Shaping an antibody interface against a Paenibacillus GNAT family N-acetyltransferase

A tryptophan, large and aromatic, ends the target sequence and lies beside a helix bearing basic residues. The target is a GNAT family N-acetyltransferase from Paenibacillus, possibly a single domain of it, and the binder is an antibody Fv. Nothing here is measured: structures and binding effects alike are computed.

Target sequence: MKIAFEIKVPEAEAFFGLMNEAADANARYEALLSAGPNVIAAYDGEKLVGVGAGGDVTVHPAYLRRDIEHNMKKLVRW

Starting design: VH: EVQLQQSGAELVKPGASVKLSCTASGFNVTNDEIHWVKQRPEQGLEWIGRILLKTLTERYDPKFQGKATITADTSSNSAYLQVSSLTSEDTAVYYCARLDLNQLAMDYWGQGTSVTVSS VL: DIQMTQTTSSLSASLGDRVTISCRASQDVDYDVNWYQQKPDGTVKLLIYYTSKLFSGVPSRFSGSGSGTDYSLTISNLEQEDVATYFCQQDSSPVLTFGGGTKLEIK

In silico complex, binder last:
């Protein structure tokens, strides 16, 4: 299973699926749109499994034991 | 197969500038980074900086800020390193390398370009 | 900058030997260490990334280990083609740095 990292703001449907009804999801998506080229998205195939910007990283619960969070923290600093 | 082809050796005078090229073949590098590494004669490897081709954003080792300029032309899958105000300390082999965002390592390297700054 | 130190600058060994090349970081790099091989003709290749992951096509006699500030590359069953200089490199910080290199010779 290969995780793909991309510099992009993910599609809204994918992001809100990842957030799974978190209370601050709308505010966080607006922040991602403002961060633009500084957003890192992680995908397992077409499934969004991680997103990060400006030091904030969110990873899908089923993927917490992978190096996704580690790599995203590096990429958002770069 | 990914290959990075670098431009040929350069013999240049102090005070001049040189622009080196690195062209990717067998792969589209728009979602990867191109890194530049310097190696002076009989010495180790020194990271200069990189460019992300998708956004054309650069990062440099502060020691090379103002000395080196990294650019890219995504239509030709090429990156460039310009080294300005050349001195004898710039005599080196300059490598380009692809950094794959999924592995976060420089997995394919160019053959190197020798630059000699002669008085 | 994070400094990477390879205290052994050259190493001489025999065919079939097991050798270990050490690399120490000036601060914890959290497994963000890669290893490269530079052949005498200047050709550079990735061997190991993220401390211990073997890059595609690299012989399994190469392995990496470590944590924190201390990392190593091990070559088992040394072959003539392994004559090269070996560099560790960290990418824990946005400014990438290499160790000074360890030149391996076969006597």
């Amino acid at each position: 299973m290969k995780i793909a990292f991309e510099i992009k703001v993910p599609e809204a449907e994918a992001f809100f699926g990842l957030m799974n009804e978190a209370a601050d999801a709308n505010a966080r998506y607006e922040a991602l749109l403002s961060a633009g080229p500084n957003v890192i998205a992680a995908y397992d195939g077409e499934k969004l499994v991680g997103v990060g910007a400006g030091g904030d990283v969110t990873v899908h619960p089923a993927y917490l034991r992978r190096d996704i969070e580690h790599n995203m923290k590096k990429l958002v600093r770069w | 197969e990914v290959q990075l082809q670098q431009s040929g050796a350069e013999l240049v005078k102090p005070g001049a500038s040189v622009k080196l090229s690195c062209t990717a073949s067998g792969f589209n590098v728009t979602n990867d980074e191109i890194h530049w590494v310097k190696q002076r004669p009989e010495q180790g490897l020194e990271w200069i900086g990189r460019i992300l081709l998708k956004t054309l954003t650069e990062r440099y080792d502060p020691k090379f800020q103002g000395k080196a300029t990294i650019t890219a032309d995504t239509s030709s899958n090429s990156a460039y390193l310009q080294v300005s105000s050349l001195t004898s300390e710039d005599t080196a082999v300059y490598y380009c390398a692809r950094l794959d965002l999924n592995q976060l390592a420089m997995d394919y390297w160019g053959q190197g370009t020798s630059v000699t700054v002669s008085s | 900058d994070i400094q990477m130190t390879q205290t052994t600058s050259s190493l001489s060994a025999s065919l079939g030997d097991r050798v270990t090349i050490s690399c120490r970081a000036s601060q914890d790099v959290d497994y963000d260490v890669n290893w490269y091989q530079q052949k005498p003709d200047g050709t550079v290749k990735l061997l190991i990334y993220y401390t211990s992951k073997l890059f595609s096509g690299v012989p399994s006699r190469f392995s990496g280990s470590g944590s924190g500030t201390d990392y190593s590359l091990t070559i088992s069953n040394l072959e003539q083609e392994d004559v090269a200089t070996y560099f560790c490199q960290q990418d824990s910080s946005p400014v990438l740095t290499f160790g000074g290199g360890t030149k391996l010779e076969i006597k």

The prefixes H: and L: mark the antibody's heavy and light chains, each numbered sequentially; unprefixed residue numbers belong to the target. Each step modifies the template, meaning the best design so far.

1. Histidine goes in place of H:Leu104, which packs from CDR-H3 against Asn71, Lys74, Leu75 and Trp78, and tyrosine in place of L:Pro94, which grazes Arg77 and Trp78 from CDR-L3. Predicted binding trails the template's. The variant cannot be placed reliably. A polar ring may suit the leucine's largely hydrophobic niche poorly, but either change could be responsible.

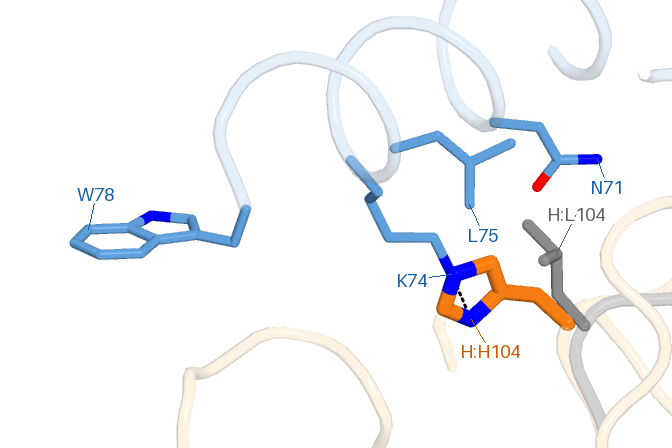
Histidine in place of H:Leu104 near Asn71, Lys74, Leu75 and Trp78, with the old side chain gray, the new one orange and target residues blue. The close-ups each come from a single predicted structure, whose polar contacts are dashed; a bond that most other predictions lack is treated as absent in the text.

2. Threonine goes in place of H:Leu101, a CDR-H3 residue brushing Phe5 and Leu75, and aspartate in place of L:Pro94, beside Arg77 and Trp78. With both applied, contact with the target should weaken. No dependable arrangement emerges; lost hydrophobic surface and lost proline rigidity are both plausible causes.

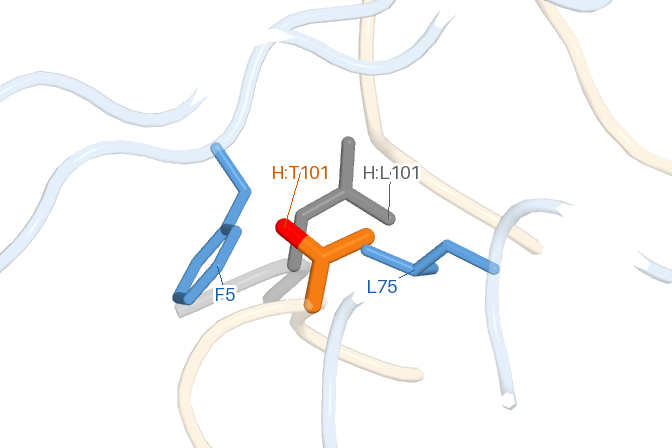
Threonine in place of H:Leu101, with Phe5 and Leu75.

3. Glutamine goes in place of L:Asp32 in CDR-L1, which lies against His70 and Lys74, hydrogen-bonding to the histidine and forming a salt bridge with the lysine. Expected affinity is lower than the template's. The binding geometry is uncertain, but a neutral amide cannot form that salt bridge, a likely source of the loss.

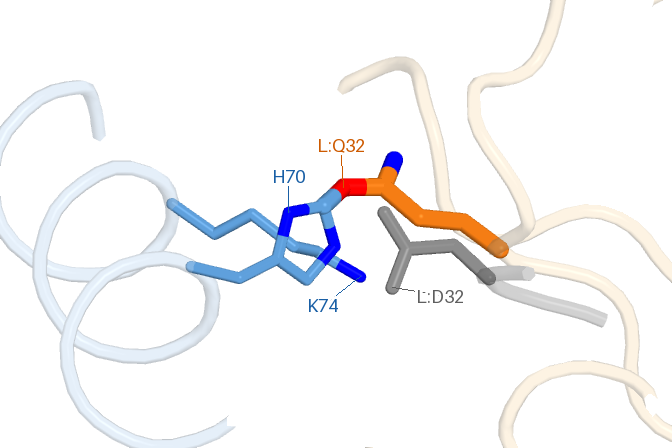
Glutamine in place of L:Asp32, with His70 and Lys74.

4. Tyrosine goes in place of H:Asn31, which skims Phe5, Glu6 and Ile7 from CDR-H1, and methionine in place of L:Asp91, which pairs with Lys74 and rests on Trp78 from CDR-L3. In this binder, the pair reduces predicted binding. The complex is too uncertain to inspect. Methionine removes a charge partner for Lys74, though the tyrosine may also matter.

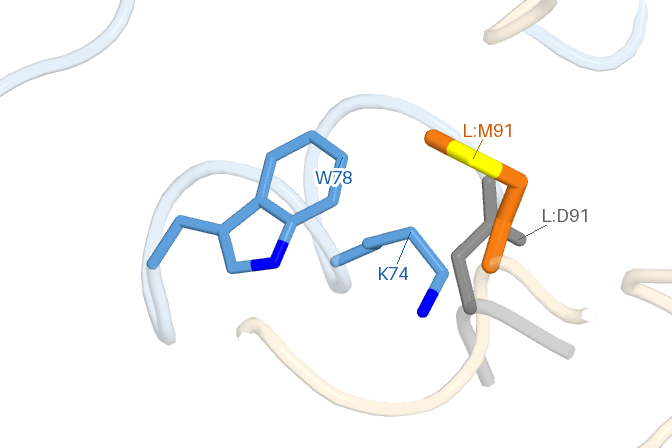
Methionine in place of L:Asp91, with Lys74 and Trp78.

5. Asparagine goes in place of L:Pro94, which lightly touches Arg77 and Trp78. The computed verdict on binding is unfavorable, and no trustworthy placement is found. Such faint contacts explain little, so proline may instead serve by holding CDR-L3 in shape, consistent with the earlier tyrosine and aspartate variants.

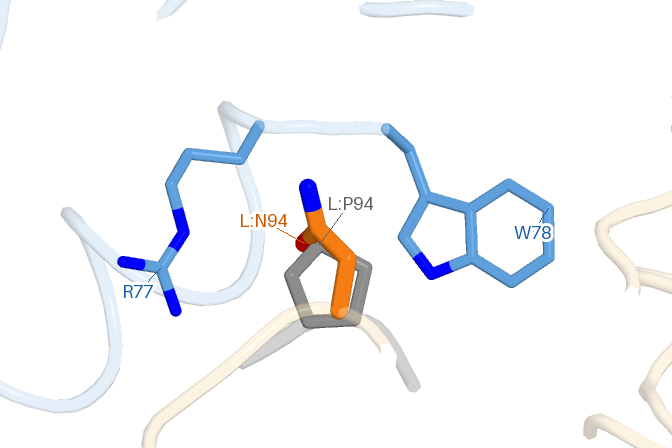
Asparagine in place of L:Pro94, with Arg77 and Trp78.

6. Asparagine goes in place of L:Asp32, the partner of His70 and Lys74. Relative to the template, the modelled interaction is weaker. Again the geometry is unresolved. Asparagine keeps aspartate's size, so this result and the glutamine result together point to the negative charge as what matters.

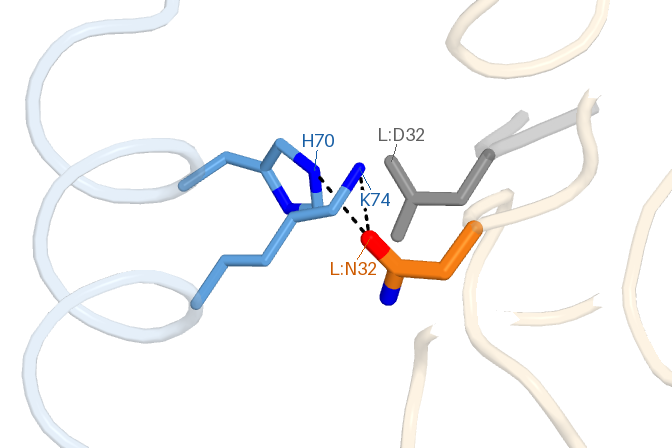
Asparagine in place of L:Asp32, with His70 and Lys74.

7. Phenylalanine goes in place of H:Glu33, which just reaches Trp78 from CDR-H1, and isoleucine in place of H:Leu101, in slight contact with Phe5 and Leu75. Predicted binding far surpasses the template's, and both changes are carried forward. H:Phe33 packs against Trp78, while H:Ile101 settles on Phe5, Glu6, Ile7 and Leu75. H:Asn102 gains packing on Phe5, although H:Arg59 loses its hydrogen bond to the Trp78 backbone and H:Leu104 leaves Lys74. Fuller hydrophobic contact probably outweighs those losses, but the credit cannot be divided between the changes.

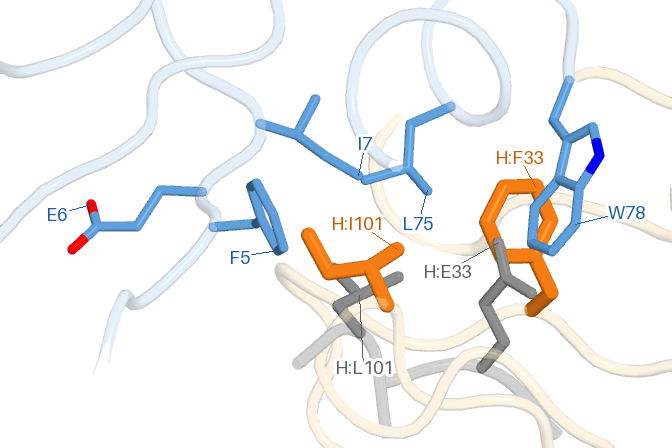
Isoleucine in place of H:Leu101 and phenylalanine in place of H:Glu33, with Phe5, Glu6, Ile7, Leu75 and Trp78.

8. Phenylalanine goes in place of L:Leu96, a CDR-L3 residue with no lasting target contact. With this change, binding should strengthen, and the variant becomes the template. The new ring meets Trp78, and L:Asp91 gains a backbone hydrogen bond with that residue. The larger aromatic side chain apparently fills space that leucine cannot reach.

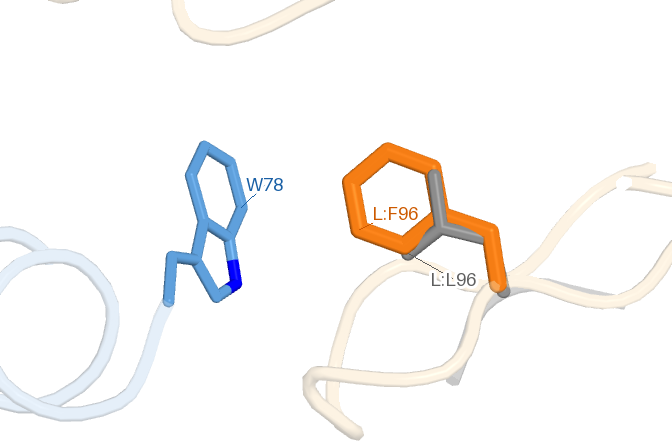
Phenylalanine in place of L:Leu96, with Trp78.

9. Phenylalanine goes in place of L:Asp30, which in this template forms a salt bridge with Arg66 and lies on His70 from CDR-L1, and glutamate in place of L:Asp91, the partner of Lys74 and Trp78. Expected affinity is similar, so the template stands. L:Phe30 gives up the bridge and only grazes His70. L:Glu91 keeps the aspartate's interactions and adds packing on Lys74. Either acid seems acceptable there, although opposing effects of the two changes could cancel.

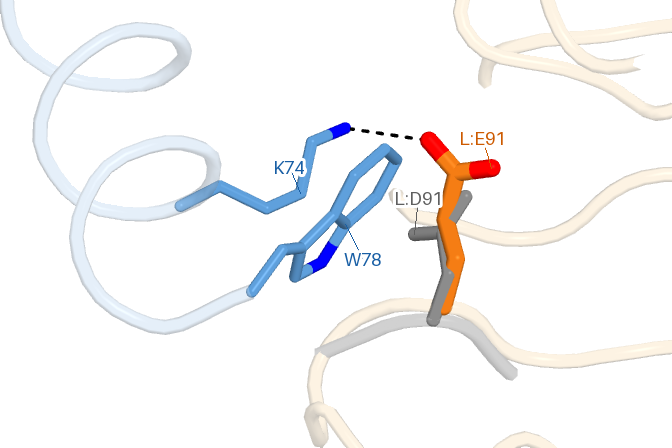
Glutamate in place of L:Asp91, with Lys74 and Trp78.

10. Arginine goes in place of H:Thr30, which brushes Ile7 from CDR-H1, and tyrosine in place of H:Arg59, now hydrogen-bonded to the Arg77 backbone from CDR-H2. The pair leaves predicted binding about unchanged and is not kept. H:Arg30 merely skims Glu6 and Ile7, and H:Tyr59 makes no persistent contact. H:Arg50 trades its hydrogen bond to the Trp78 backbone for packing, and L:Asp91 loses its backbone bond there. These bonds may contribute little, or be offset by the packing.

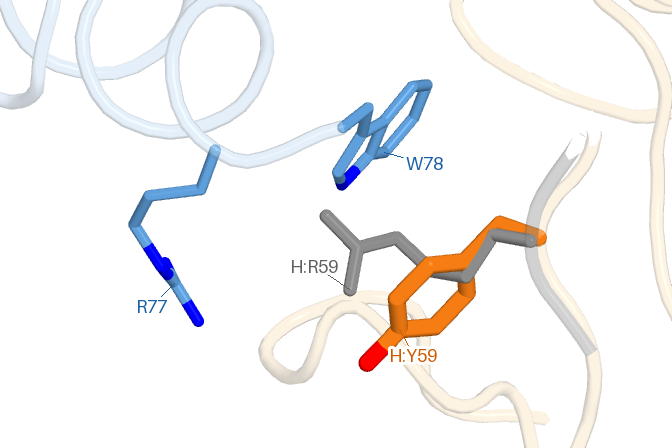
Tyrosine in place of H:Arg59, with Arg77 and Trp78.

11. Glutamine goes in place of H:Phe33, which presses on Trp78, and leucine in place of L:Ser92, whose backbone hydrogen-bonds to Arg77 from CDR-L3. The computed verdict is unfavorable. L:Leu92 preserves the backbone bond, but H:Gln33 scarcely reaches Trp78, and H:Lys54 loses its packing on Ile7. Losing the aromatic contact is the likelier cause, though it is not isolated.

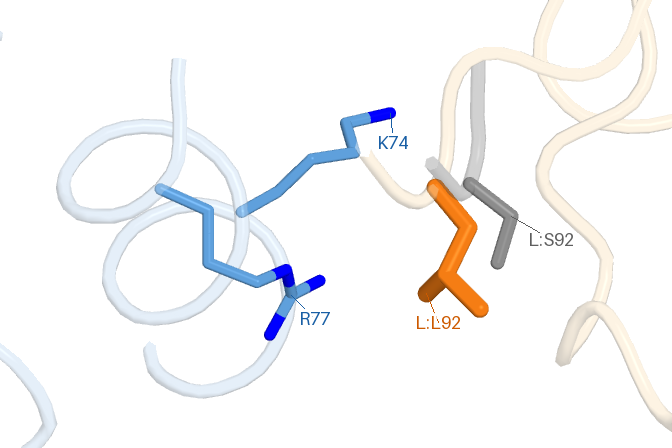
Leucine in place of L:Ser92, with Lys74 and Arg77.

12. Histidine goes in place of L:Tyr50, which lies against His70 from CDR-L2, and phenylalanine in place of L:Asp91, which engages Lys74 and Trp78. Relative to the template, the modelled interaction is weaker. L:His50 only brushes Asn71, and L:Phe91 still rests on Trp78 but lacks the salt bridge and backbone bond. L:Asp32 gains packing on His70 and L:Ser92 a backbone bond with Lys74, seemingly too little to replace the charge pair.

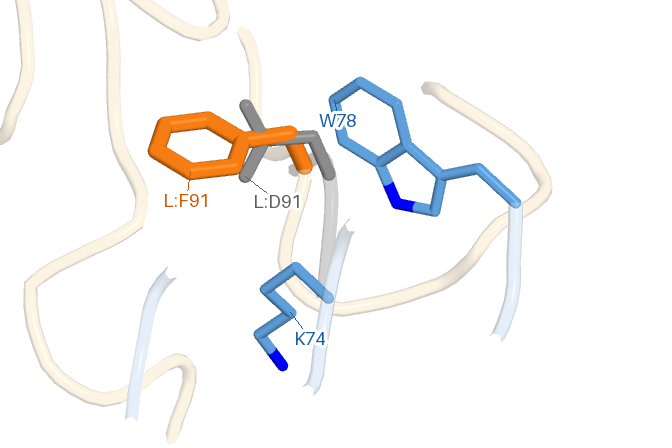
Phenylalanine in place of L:Asp91, with Lys74 and Trp78.

13. Glutamate goes in place of both H:Leu52, which covers Ile7 from CDR-H2, and L:Pro94, now packed against Arg77. Predicted binding trails the template's. H:Glu52 stays on Ile7, L:Glu94 makes only glancing contact with Arg77, and H:Phe33 loses its hold on Trp78. A charge against hydrophobic Ile7 may be costly, as may removing the proline once more.

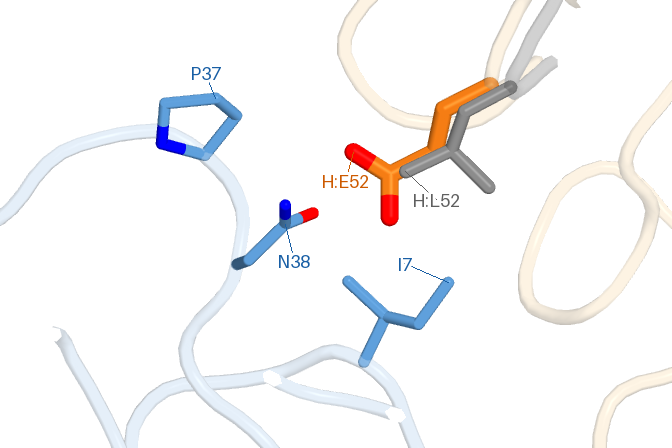
Glutamate in place of H:Leu52, with Ile7, Pro37 and Asn38.

14. Phenylalanine goes in place of L:Asp91, the partner of Lys74 and Trp78, this time alone. With it applied, binding should weaken greatly. Packing on Trp78 survives, but the salt bridge and backbone bond vanish, and L:Asp32 no longer packs against Lys74. A need for negative charge here fits the methionine, glutamate and phenylalanine variants alike. The smaller loss in step 12 suggests that L:His50 partly cushions the change.

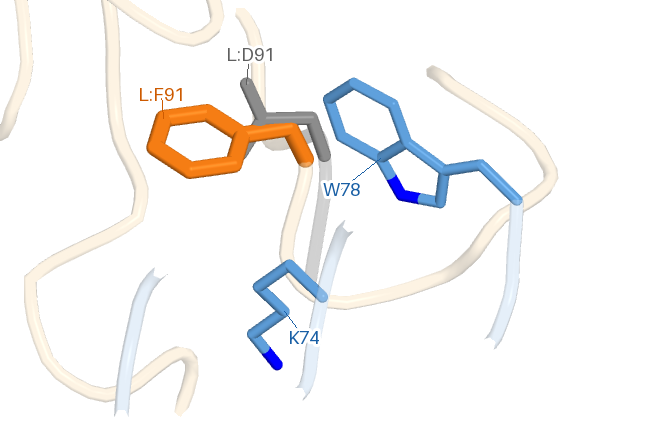
Phenylalanine in place of L:Asp91, with Lys74 and Trp78.

15. Serine goes in place of H:Thr55, which sits on Pro37 from CDR-H2, and asparagine in place of L:Tyr50, which lies on His70. Expected affinity is higher, and both changes are kept. H:Ser55 stays on Pro37, while L:Asn50 just touches Arg66. L:Asp30 gains a backbone hydrogen bond with Arg66, and L:Asp32 gains a salt bridge to Arg66 and packing on His70. A smaller residue at L:50 may let CDR-L1 approach the helix, as step 12 also hints, but the serine could contribute too.

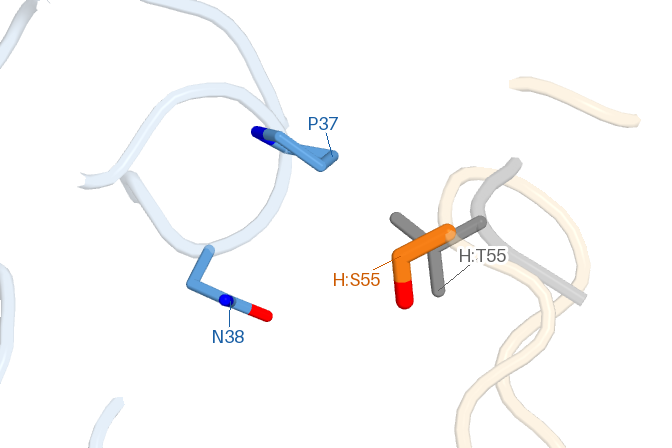
Serine in place of H:Thr55, with Pro37 and Asn38.

The best design overall carries H:Phe33, H:Ser55, H:Ile101, L:Asn50 and L:Phe96. Its predicted binding is far better than that of the starting design, and its interface is modelled with moderate confidence.

Final design: VH: EVQLQQSGAELVKPGASVKLSCTASGFNVTNDFIHWVKQRPEQGLEWIGRILLKSLTERYDPKFQGKATITADTSSNSAYLQVSSLTSEDTAVYYCARLDINQLAMDYWGQGTSVTVSS VL: DIQMTQTTSSLSASLGDRVTISCRASQDVDYDVNWYQQKPDGTVKLLIYNTSKLFSGVPSRFSGSGSGTDYSLTISNLEQEDVATYFCQQDSSPVFTFGGGTKLEIK

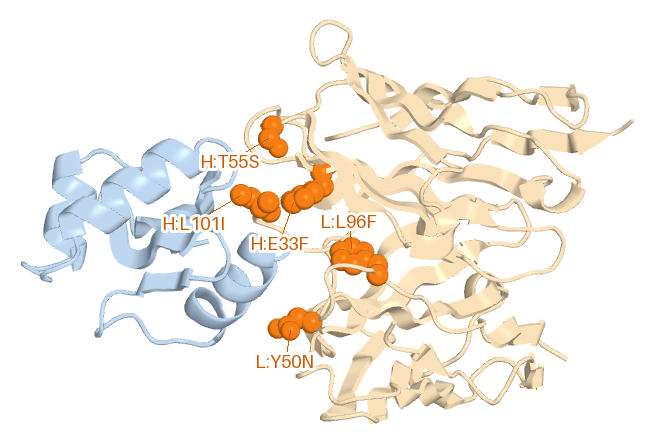
The whole final complex, with the target pale blue, the binder pale orange and side chains that differ from the start as orange spheres.

The predictions favor a binder that surrounds Trp78 with aromatic and aliphatic side chains, here H:Phe33, L:Phe96, H:Leu99 and H:Leu104. The patch formed by Phe5, Ile7 and Leu75 appears to suit hydrophobic partners such as H:Ile101 and H:Leu52. The basic helix calls for acids: aspartate at L:32, facing Arg66, His70 and Lys74, and aspartate or possibly glutamate at L:91, facing Lys74. Proline is favored at L:94 and, more tentatively, smaller polar residues at L:50 and H:55. The changes to avoid are neutralizing either acidic partner of Lys74, replacing the proline and, on evidence from paired changes only, putting polar side chains at H:33, H:52, H:101 or H:104.